Engineer: The target is a periplasmic copper-binding protein from Pseudomonadota: MVKGEVKKIDEPAGKITMKHGPIKNLDMDEDGMTMVFRVQDPAMLKQVKVGDKVQFQAERATAGITVTKIEKQK

The starting antibody Fv, with heavy (H:) and light (L:) chains each numbered sequentially, is: VH: QVQLVQSGAEVKKPGASVKVSCKAFGYGSTDRPIHWVRQAPGQGLEWVGWISRGGKNINYAQKFQGRVTMTRDTSISTAYMELSRLRSDDTAVYYCARPLEPDSEEYIWGQGTMVTVSS VL: DIQMTQSPSSVSASVGDRVTIACRASESIVNELNWYQQRPGKAPQLLIYAASNLDSGVPSRFSGSGSGTDFTLTINSLQPEDFATYYCQQNLYPNWTFGGGTKLEIK

Backbone model:
Amino acid sequence: MVKGEVKKIDEPAGKITMKHGPIKNLDMDEDGMTMVFRVQDPAMLKQVKVGDKVQFQAERATAGITVTKIEKQK
Amino acid sequence: QVQLVQSGAEVKKPGASVKVSCKAFGYGSTDRPIHWVRQAPGQGLEWVGWISRGGKNINYAQKFQGRVTMTRDTSISTAYMELSRLRSDDTAVYYCARPLEPDSEEYIWGQGTMVTVSS
Amino acid sequence: DIQMTQSPSSVSASVGDRVTIACRASESIVNELNWYQQRPGKAPQLLIYAASNLDSGVPSRFSGSGSGTDFTLTINSLQPEDFATYYCQQNLYPNWTFGGGTKLEIK
Repeated sequence: MVKGEVKKIDEPAGKITMKHGPIKNLDMDEDGMTMVFRVQDPAMLKQVKVGDKVQFQAERATAGITVTKIEKQK
Repeated sequence: QVQLVQSGAEVKKPGASVKVSCKAFGYGSTDRPIHWVRQAPGQGLEWVGWISRGGKNINYAQKFQGRVTMTRDTSISTAYMELSRLRSDDTAVYYCARPLEPDSEEYIWGQGTMVTVSS
Repeated sequence: DIQMTQSPSSVSASVGDRVTIACRASESIVNELNWYQQRPGKAPQLLIYAASNLDSGVPSRFSGSGSGTDFTLTINSLQPEDFATYYCQQNLYPNWTFGGGTKLEIK
């Protein structure tokens, strides 16, 4: 799971912008990088709000880098 | 305090290449992402590109794709920007900039490197 | 890329005046906007980050406001040392974009 902070949510487009820590399986070594991710399931966007601290998983998919799991950090 | 020190001024002919260095000094001079920004005389700031702290991720502004190469040598805390096939409108001061702290929204800048391209 | 439109391109003002500079982003950048001051012959210096936070050591006569696409830098009671060029910069994404700059000239 990767640490992230939700910066922007675009529900119609199925996209989430997050400032995130390193993502080892994507060979991303930067801490505090902000990117746009697609979500695998649109329902994921209803689980979070802008400003939330989250943990997530992401992978490269044909349509782009895609969140496969997301949950709020406690 | 961390300081970014860039290589000295360069004078080049059209068609040549230039490689500018940016070395981090001082306490807390661990690797950070490096942005490169240039400014032509009398003009505004123009982003050239960015390299991640480990050098694994690199993005260039579309305008410079195919002519710019960014590298770094983390063993000496130094980043490089090389611009090839120079033309007169590449004459500018080239700045490097990095975050002050990990995950910081504050940035520190190098002193700038003047690159002059003239026939 | 996110386009940053800055206005005015220049302004001439007297010491003590209030000056306002505008910056508009082509899409929402939330609050991720920086303001820089650049004096002649010097590297840009950060004034304000995240739209409204003053960088350490910046005088309180500087303030920033806005969110989304519309942002403002205000200098209350202009001082002689404020003669400089000011740039806005989106900092939401690592692919930075800058406004065209505003040159502030003291009458």

Analyst: All structures and binding outcomes here are computer predictions, not measurements.

Engineer: Does S to E at position L:28 improve the fit with the target?

Analyst: No, predicted binding worsens. In CDR-L1, the backbone of L:S28 hydrogen-bonds to target K8. The mutant has no reliable pose, so the cause is unclear.

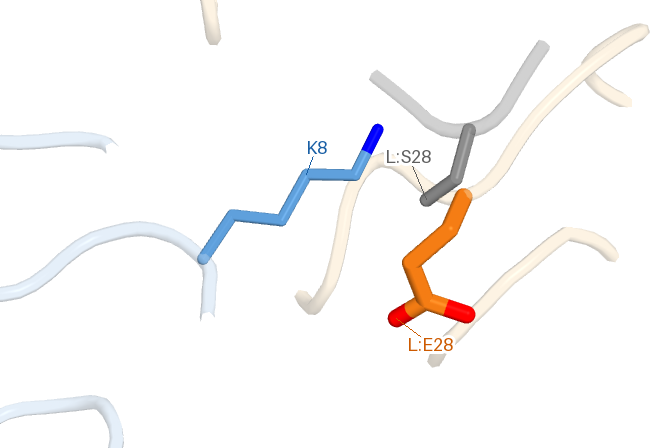
S to E at L:28 beside target K8, with the old side chain gray, the new orange and the target blue. Here and below, any dashes link polar atoms that lie close in one sampled model; a bond that most other predictions lack is treated as absent in the text.

Engineer: How do S to Y at H:52, G to K at H:54 and N to R at H:57 together affect binding?

Analyst: They erode predicted binding. These CDR-H2 positions face the target's D27 to E30 loop, where the H:G54 backbone bonds to D29. Three larger side chains may crowd it.

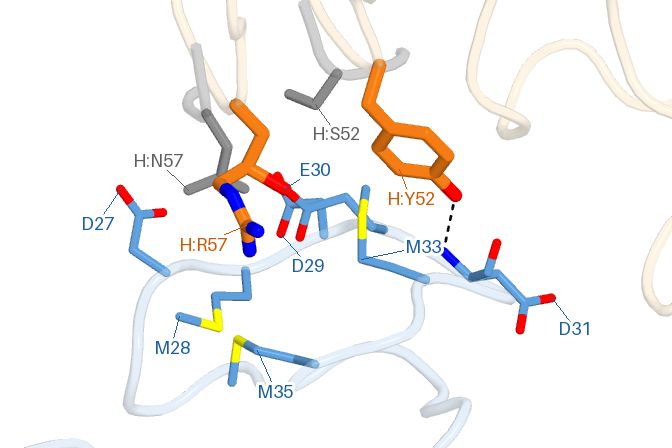
S to Y at H:52 and N to R at H:57, near target D27 to D31.

Engineer: True or false: D to L at H:103 would favor binding.

Analyst: False; the prediction disfavors it. This CDR-H3 residue bonds to target K19 through its backbone, which leucine could also do, so the contacts leave the loss unexplained.

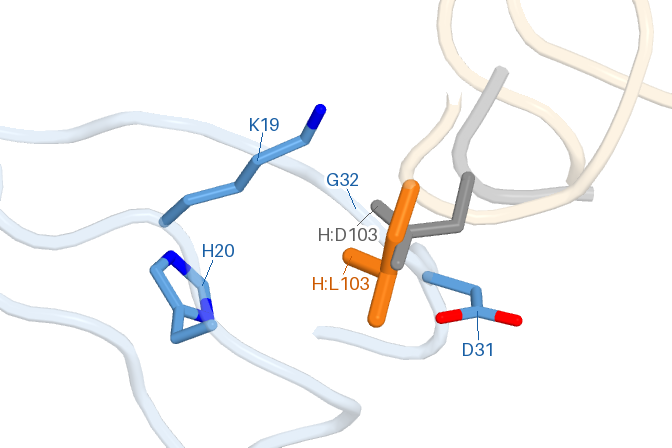
D to L at H:103, near target K19, H20, D31 and G32.

Engineer: Is binding diminished with N to Q at H:57?

Analyst: No, predicted binding is greatly enhanced, making this the best design so far. Asparagine only grazes the target loop. Glutamine, one carbon longer, rests against M28 and hydrogen-bonds to the backbone of D29 and E30, so reach probably matters. Elsewhere, L:L92 gains a backbone bond to target T34, while H:R53 loses its bond to D29 and H:K56 its packing against D27.

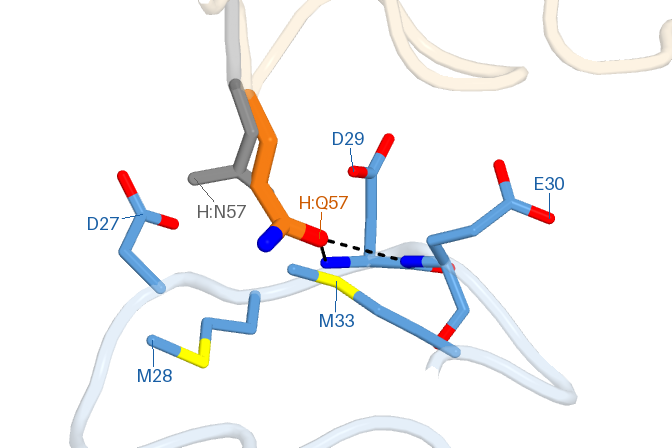
N to Q at H:57, near target M28, D29 and E30.

Engineer: Do S to R at H:52, K to H at H:56 and Y to K at L:93 weaken or strengthen binding?

Analyst: They sharply weaken predicted binding, leaving no dependable pose. At stake are the H:S52 hydrogen bond to target D29, the H:K56 salt bridge to D27, and L:Y93 packing against T17 and T34 to V36. No single change can be blamed.

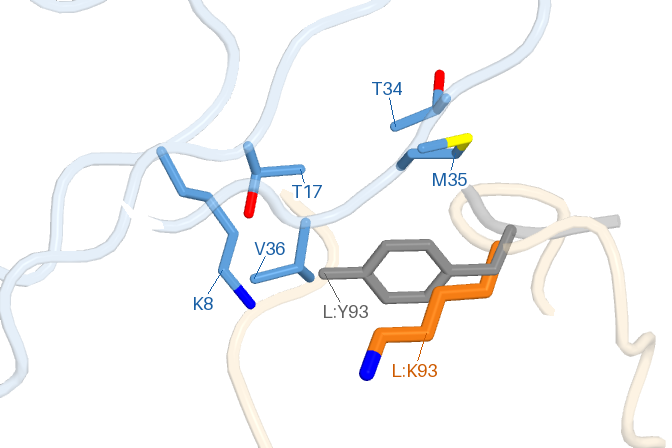
Y to K at L:93, overlaid on the earlier pose near target T17, T34 and V36.

Engineer: Does Y to F at L:93 alone help or hurt?

Analyst: It hurts predicted binding badly. Phenylalanine keeps the ring that lies against the target's strands, which suggests the hydroxyl matters, although the tyrosine's contacts don't show why.

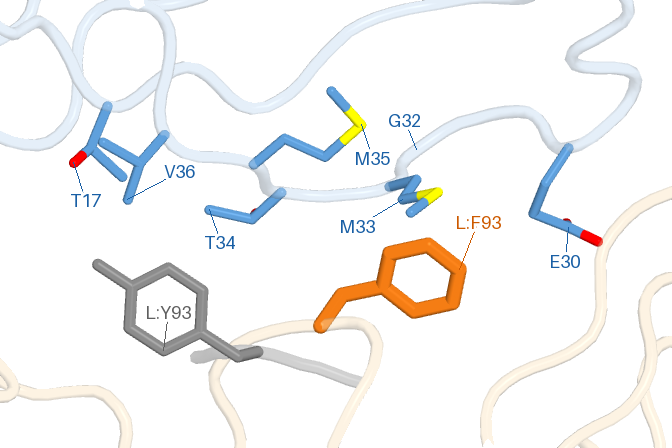
Y to F at L:93, overlaid on the earlier pose near target T17, T34 and V36.

Engineer: Does G to N at H:54 improve complementarity?

Analyst: No, modelled binding is far worse. Asparagine touches and hydrogen-bonds to target D29, but glycine's backbone bond to that residue disappears. The turn may need glycine's flexibility.

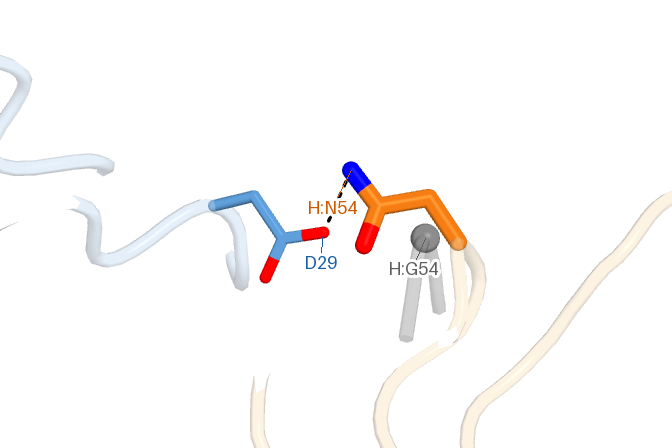
G to N at H:54, beside target D29.

Engineer: Briefly, what does P to V at L:94 do?

Analyst: It boosts predicted binding and is carried forward. Both residues sit against target M33, and H:S52 gains contact with E30. Valine may suit the greasy methionine better or relax CDR-L3, but the contacts don't settle it.

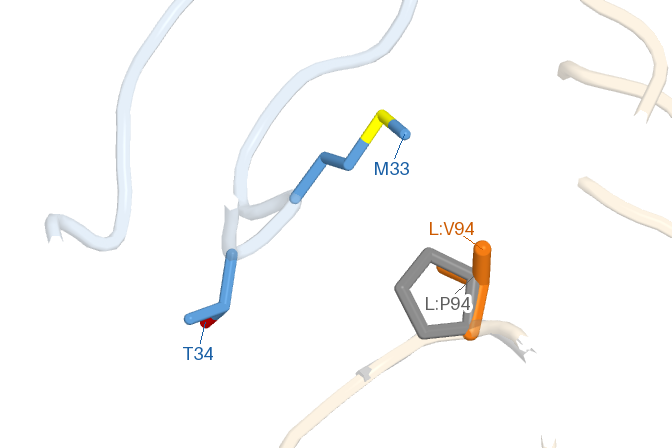
P to V at L:94, near target M33 and T34.

Engineer: True or false: N to V at L:91 would improve on the best design so far.

Analyst: False; computed binding is about the same, so asparagine stays. Neither residue has lasting contact with the target, and a new H:G55 backbone bond to target D29 brings no evident benefit.

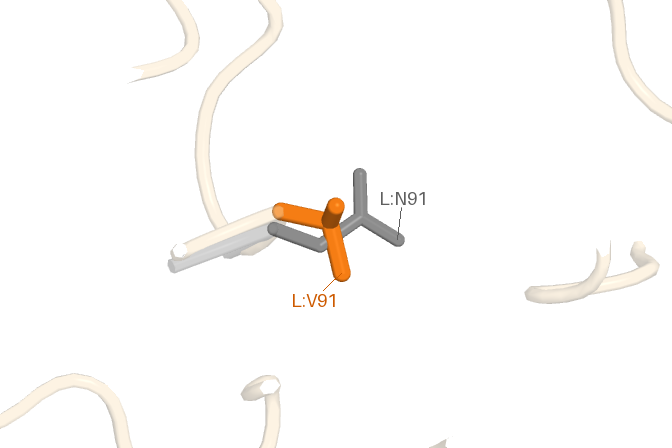
N to V at L:91, with no target residue close enough to draw.

Engineer: Is binding diminished in the mutant with R to K at H:53?

Analyst: Yes, it is predicted to be. Lysine keeps the backbone bond and packing with target E30 but loses the salt bridge. Arginine's longer, forked side chain probably reaches that carboxylate more easily.

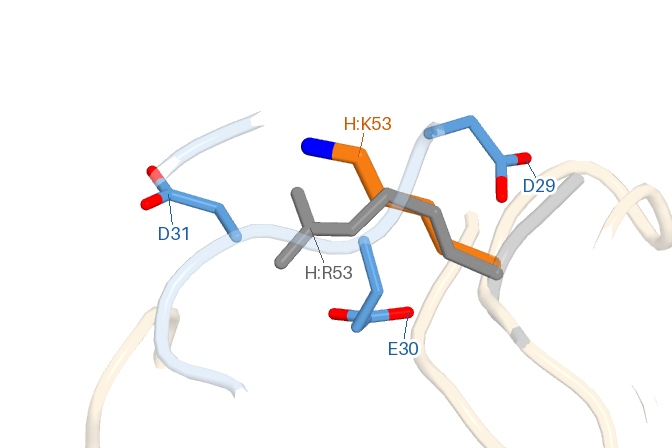
R to K at H:53, near target D29, E30 and D31.

Engineer: Does E to N at H:105 weaken or strengthen binding?

Analyst: Neither; predicted binding holds roughly steady, and the change is set aside. Neither side chain consistently engages the target from this CDR-H3 position.

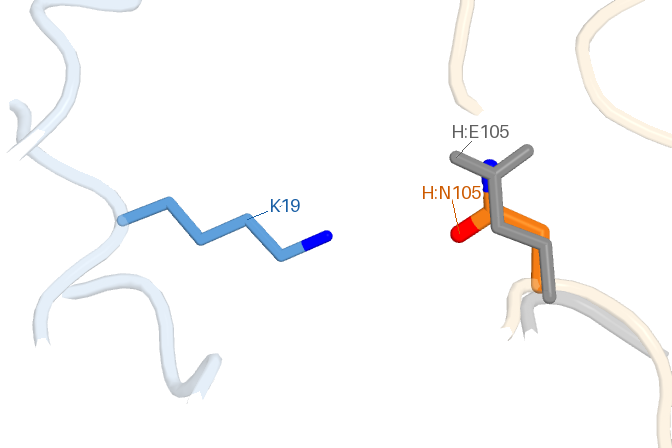
E to N at H:105, with target K19.

Engineer: Do S to I at H:52, R to K at H:53 and G to D at H:54 help or hurt?

Analyst: They hurt greatly in the prediction. All three original residues bond to target D29 or E30. Beyond the cost of lysine, isoleucine removes a hydroxyl, and aspartate may repel this acidic loop.

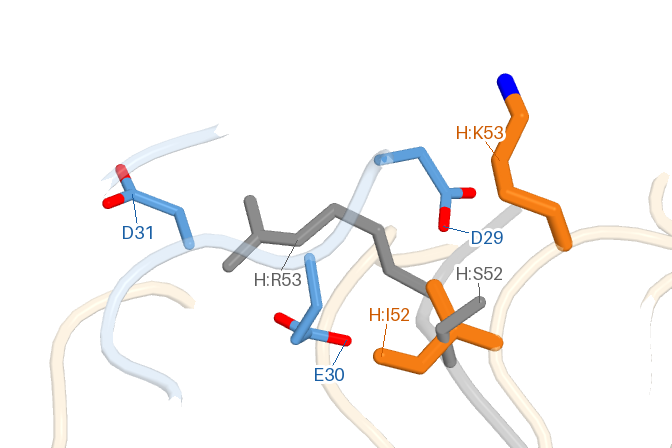
S to I at H:52 and R to K at H:53, overlaid on the earlier pose near target D29 to D31.

Engineer: Does E to W at L:32 improve the fit?

Analyst: No, expected binding falls steeply. L:E32 forms a salt bridge with target K7. Tryptophan cannot supply that charge and may also be too bulky.

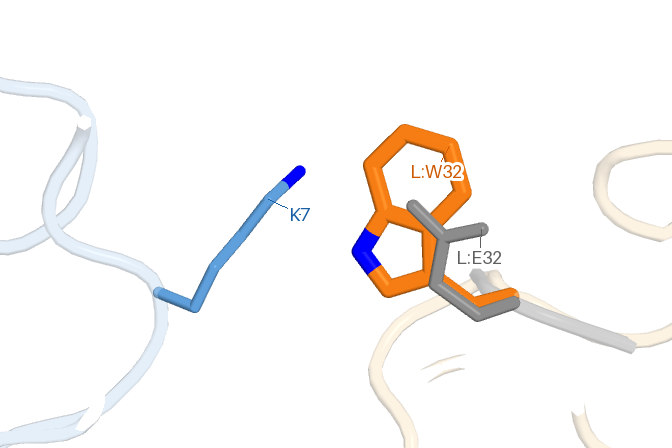
E to W at L:32, overlaid on the earlier pose beside target K7.

Engineer: How do P to G at H:33, D to Y at H:103 and E to N at H:105 affect binding?

Analyst: They boost predicted binding, and all three join the best design so far. H:D103 sits near target D31, a like charge. Tyrosine removes that pairing, lies against target K3, K19, H20, D31 and G32, and hydrogen-bonds to D31 and the G21 backbone, while its own backbone bonds to K19. In CDR-H1, glycine trades proline's packing against target E30 for a backbone bond. Tyrosine is a plausible contributor, but no mutant isolates it.

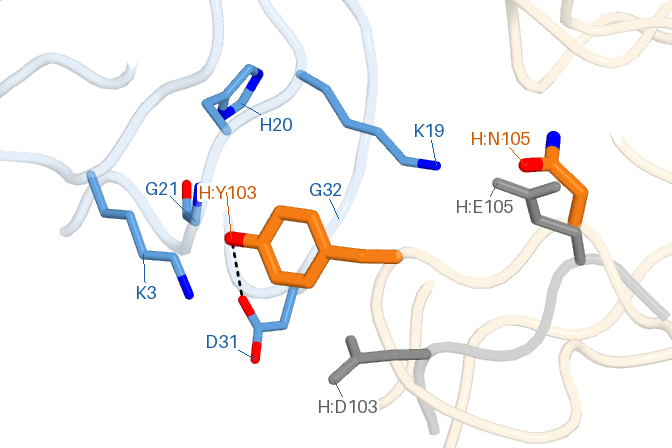
D to Y at H:103 and E to N at H:105, near target K3, K19, H20 and D31.

Engineer: True or false: S to A at H:52, Y to K at H:103 and L to Y at L:92 would favor binding.

Analyst: False; modelled binding is far poorer, with an uncertain pose. Alanine lacks the hydroxyl that bonds to target D29, lysine lacks the broad ring, and tyrosine may crowd the spot where L:L92 meets target K7 and T34.

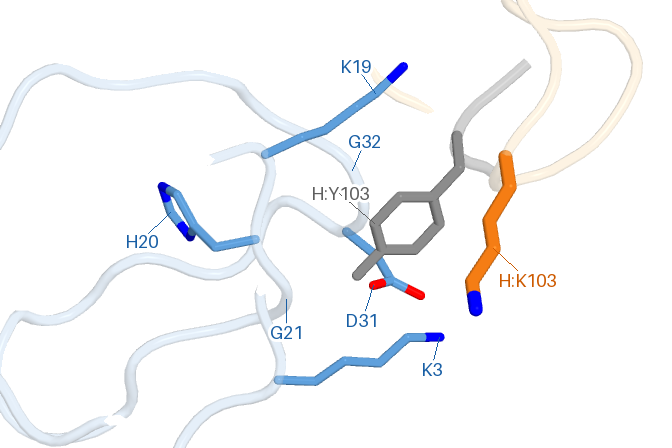
Y to K at H:103, overlaid on the earlier pose near target K3, K19, H20 and D31.

Engineer: Is binding diminished with Q to F at H:57?

Analyst: Yes, predicted binding drops greatly. Phenylalanine touches target D27 and M28 but cannot make glutamine's hydrogen bonds to the loop backbone, and L:V94 loses contact with target M33. Packing alone seems insufficient here.

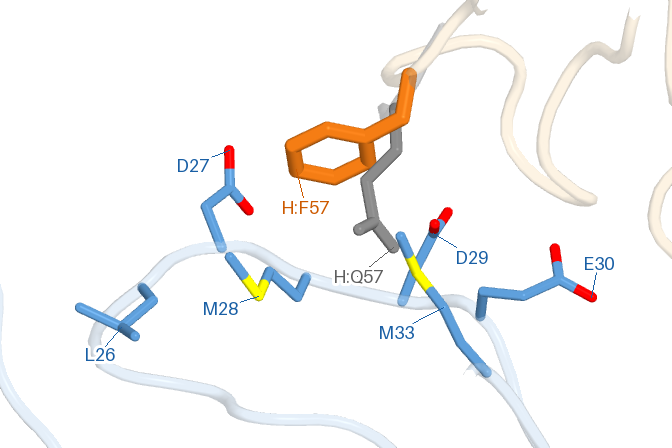
Q to F at H:57, near target L26 to E30 and M33.

Engineer: Does S to H at H:52 weaken or strengthen binding?

Analyst: It severely weakens computed binding. Serine hydrogen-bonds to target D29, and a ring may not fit that space, though the mutant gives no trustworthy pose to confirm it.

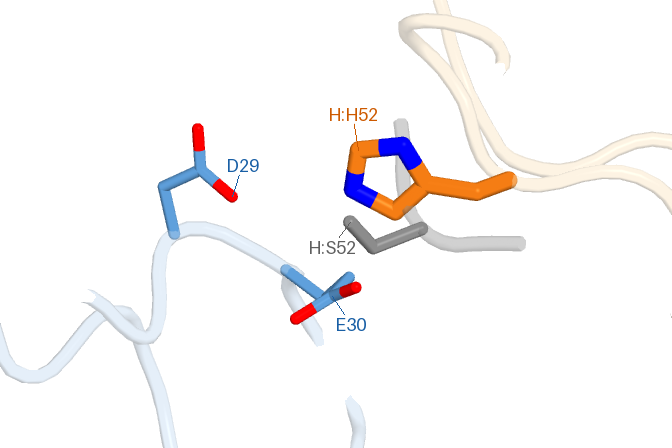
S to H at H:52, near target D29 and E30.

Engineer: Which design is best overall?

Analyst: The one carrying H:G33, H:Q57, H:Y103, H:N105 and L:V94, which is predicted to bind far better than the start: VH: QVQLVQSGAEVKKPGASVKVSCKAFGYGSTDRGIHWVRQAPGQGLEWVGWISRGGKQINYAQKFQGRVTMTRDTSISTAYMELSRLRSDDTAVYYCARPLEPYSNEYIWGQGTMVTVSS VL: DIQMTQSPSSVSASVGDRVTIACRASESIVNELNWYQQRPGKAPQLLIYAASNLDSGVPSRFSGSGSGTDFTLTINSLQPEDFATYYCQQNLYVNWTFGGGTKLEIK

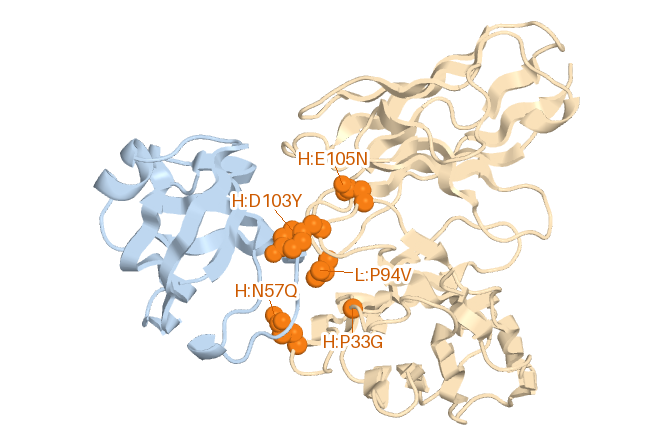
The final complex, with the target pale blue, the binder pale orange and side chains that differ from the start as orange spheres.

Engineer: What does this target want from a binder?

Analyst: The predictions favor a polar grip on its acidic D27 to E30 loop: glutamine at H:57 to reach the backbone, small serine at H:52, glycine at H:54 and arginine at H:53. In the best design, H:K56 pairs with target D27, H:W50 covers E30 and M33, and H:Y103 spans the patch around K19 and D31, though its gain comes in combination with H:G33 and H:N105.

On the light chain, they favor glutamate at L:32 opposite target K7, tyrosine at L:93 against T17, T34 and V36, and valine at L:94 against M33. They argue against adding bulk at H:52 or H:54, trading the polar contacts of H:57 or L:32 for aromatic rings, and assuming that similar residues are interchangeable at H:53 or L:93.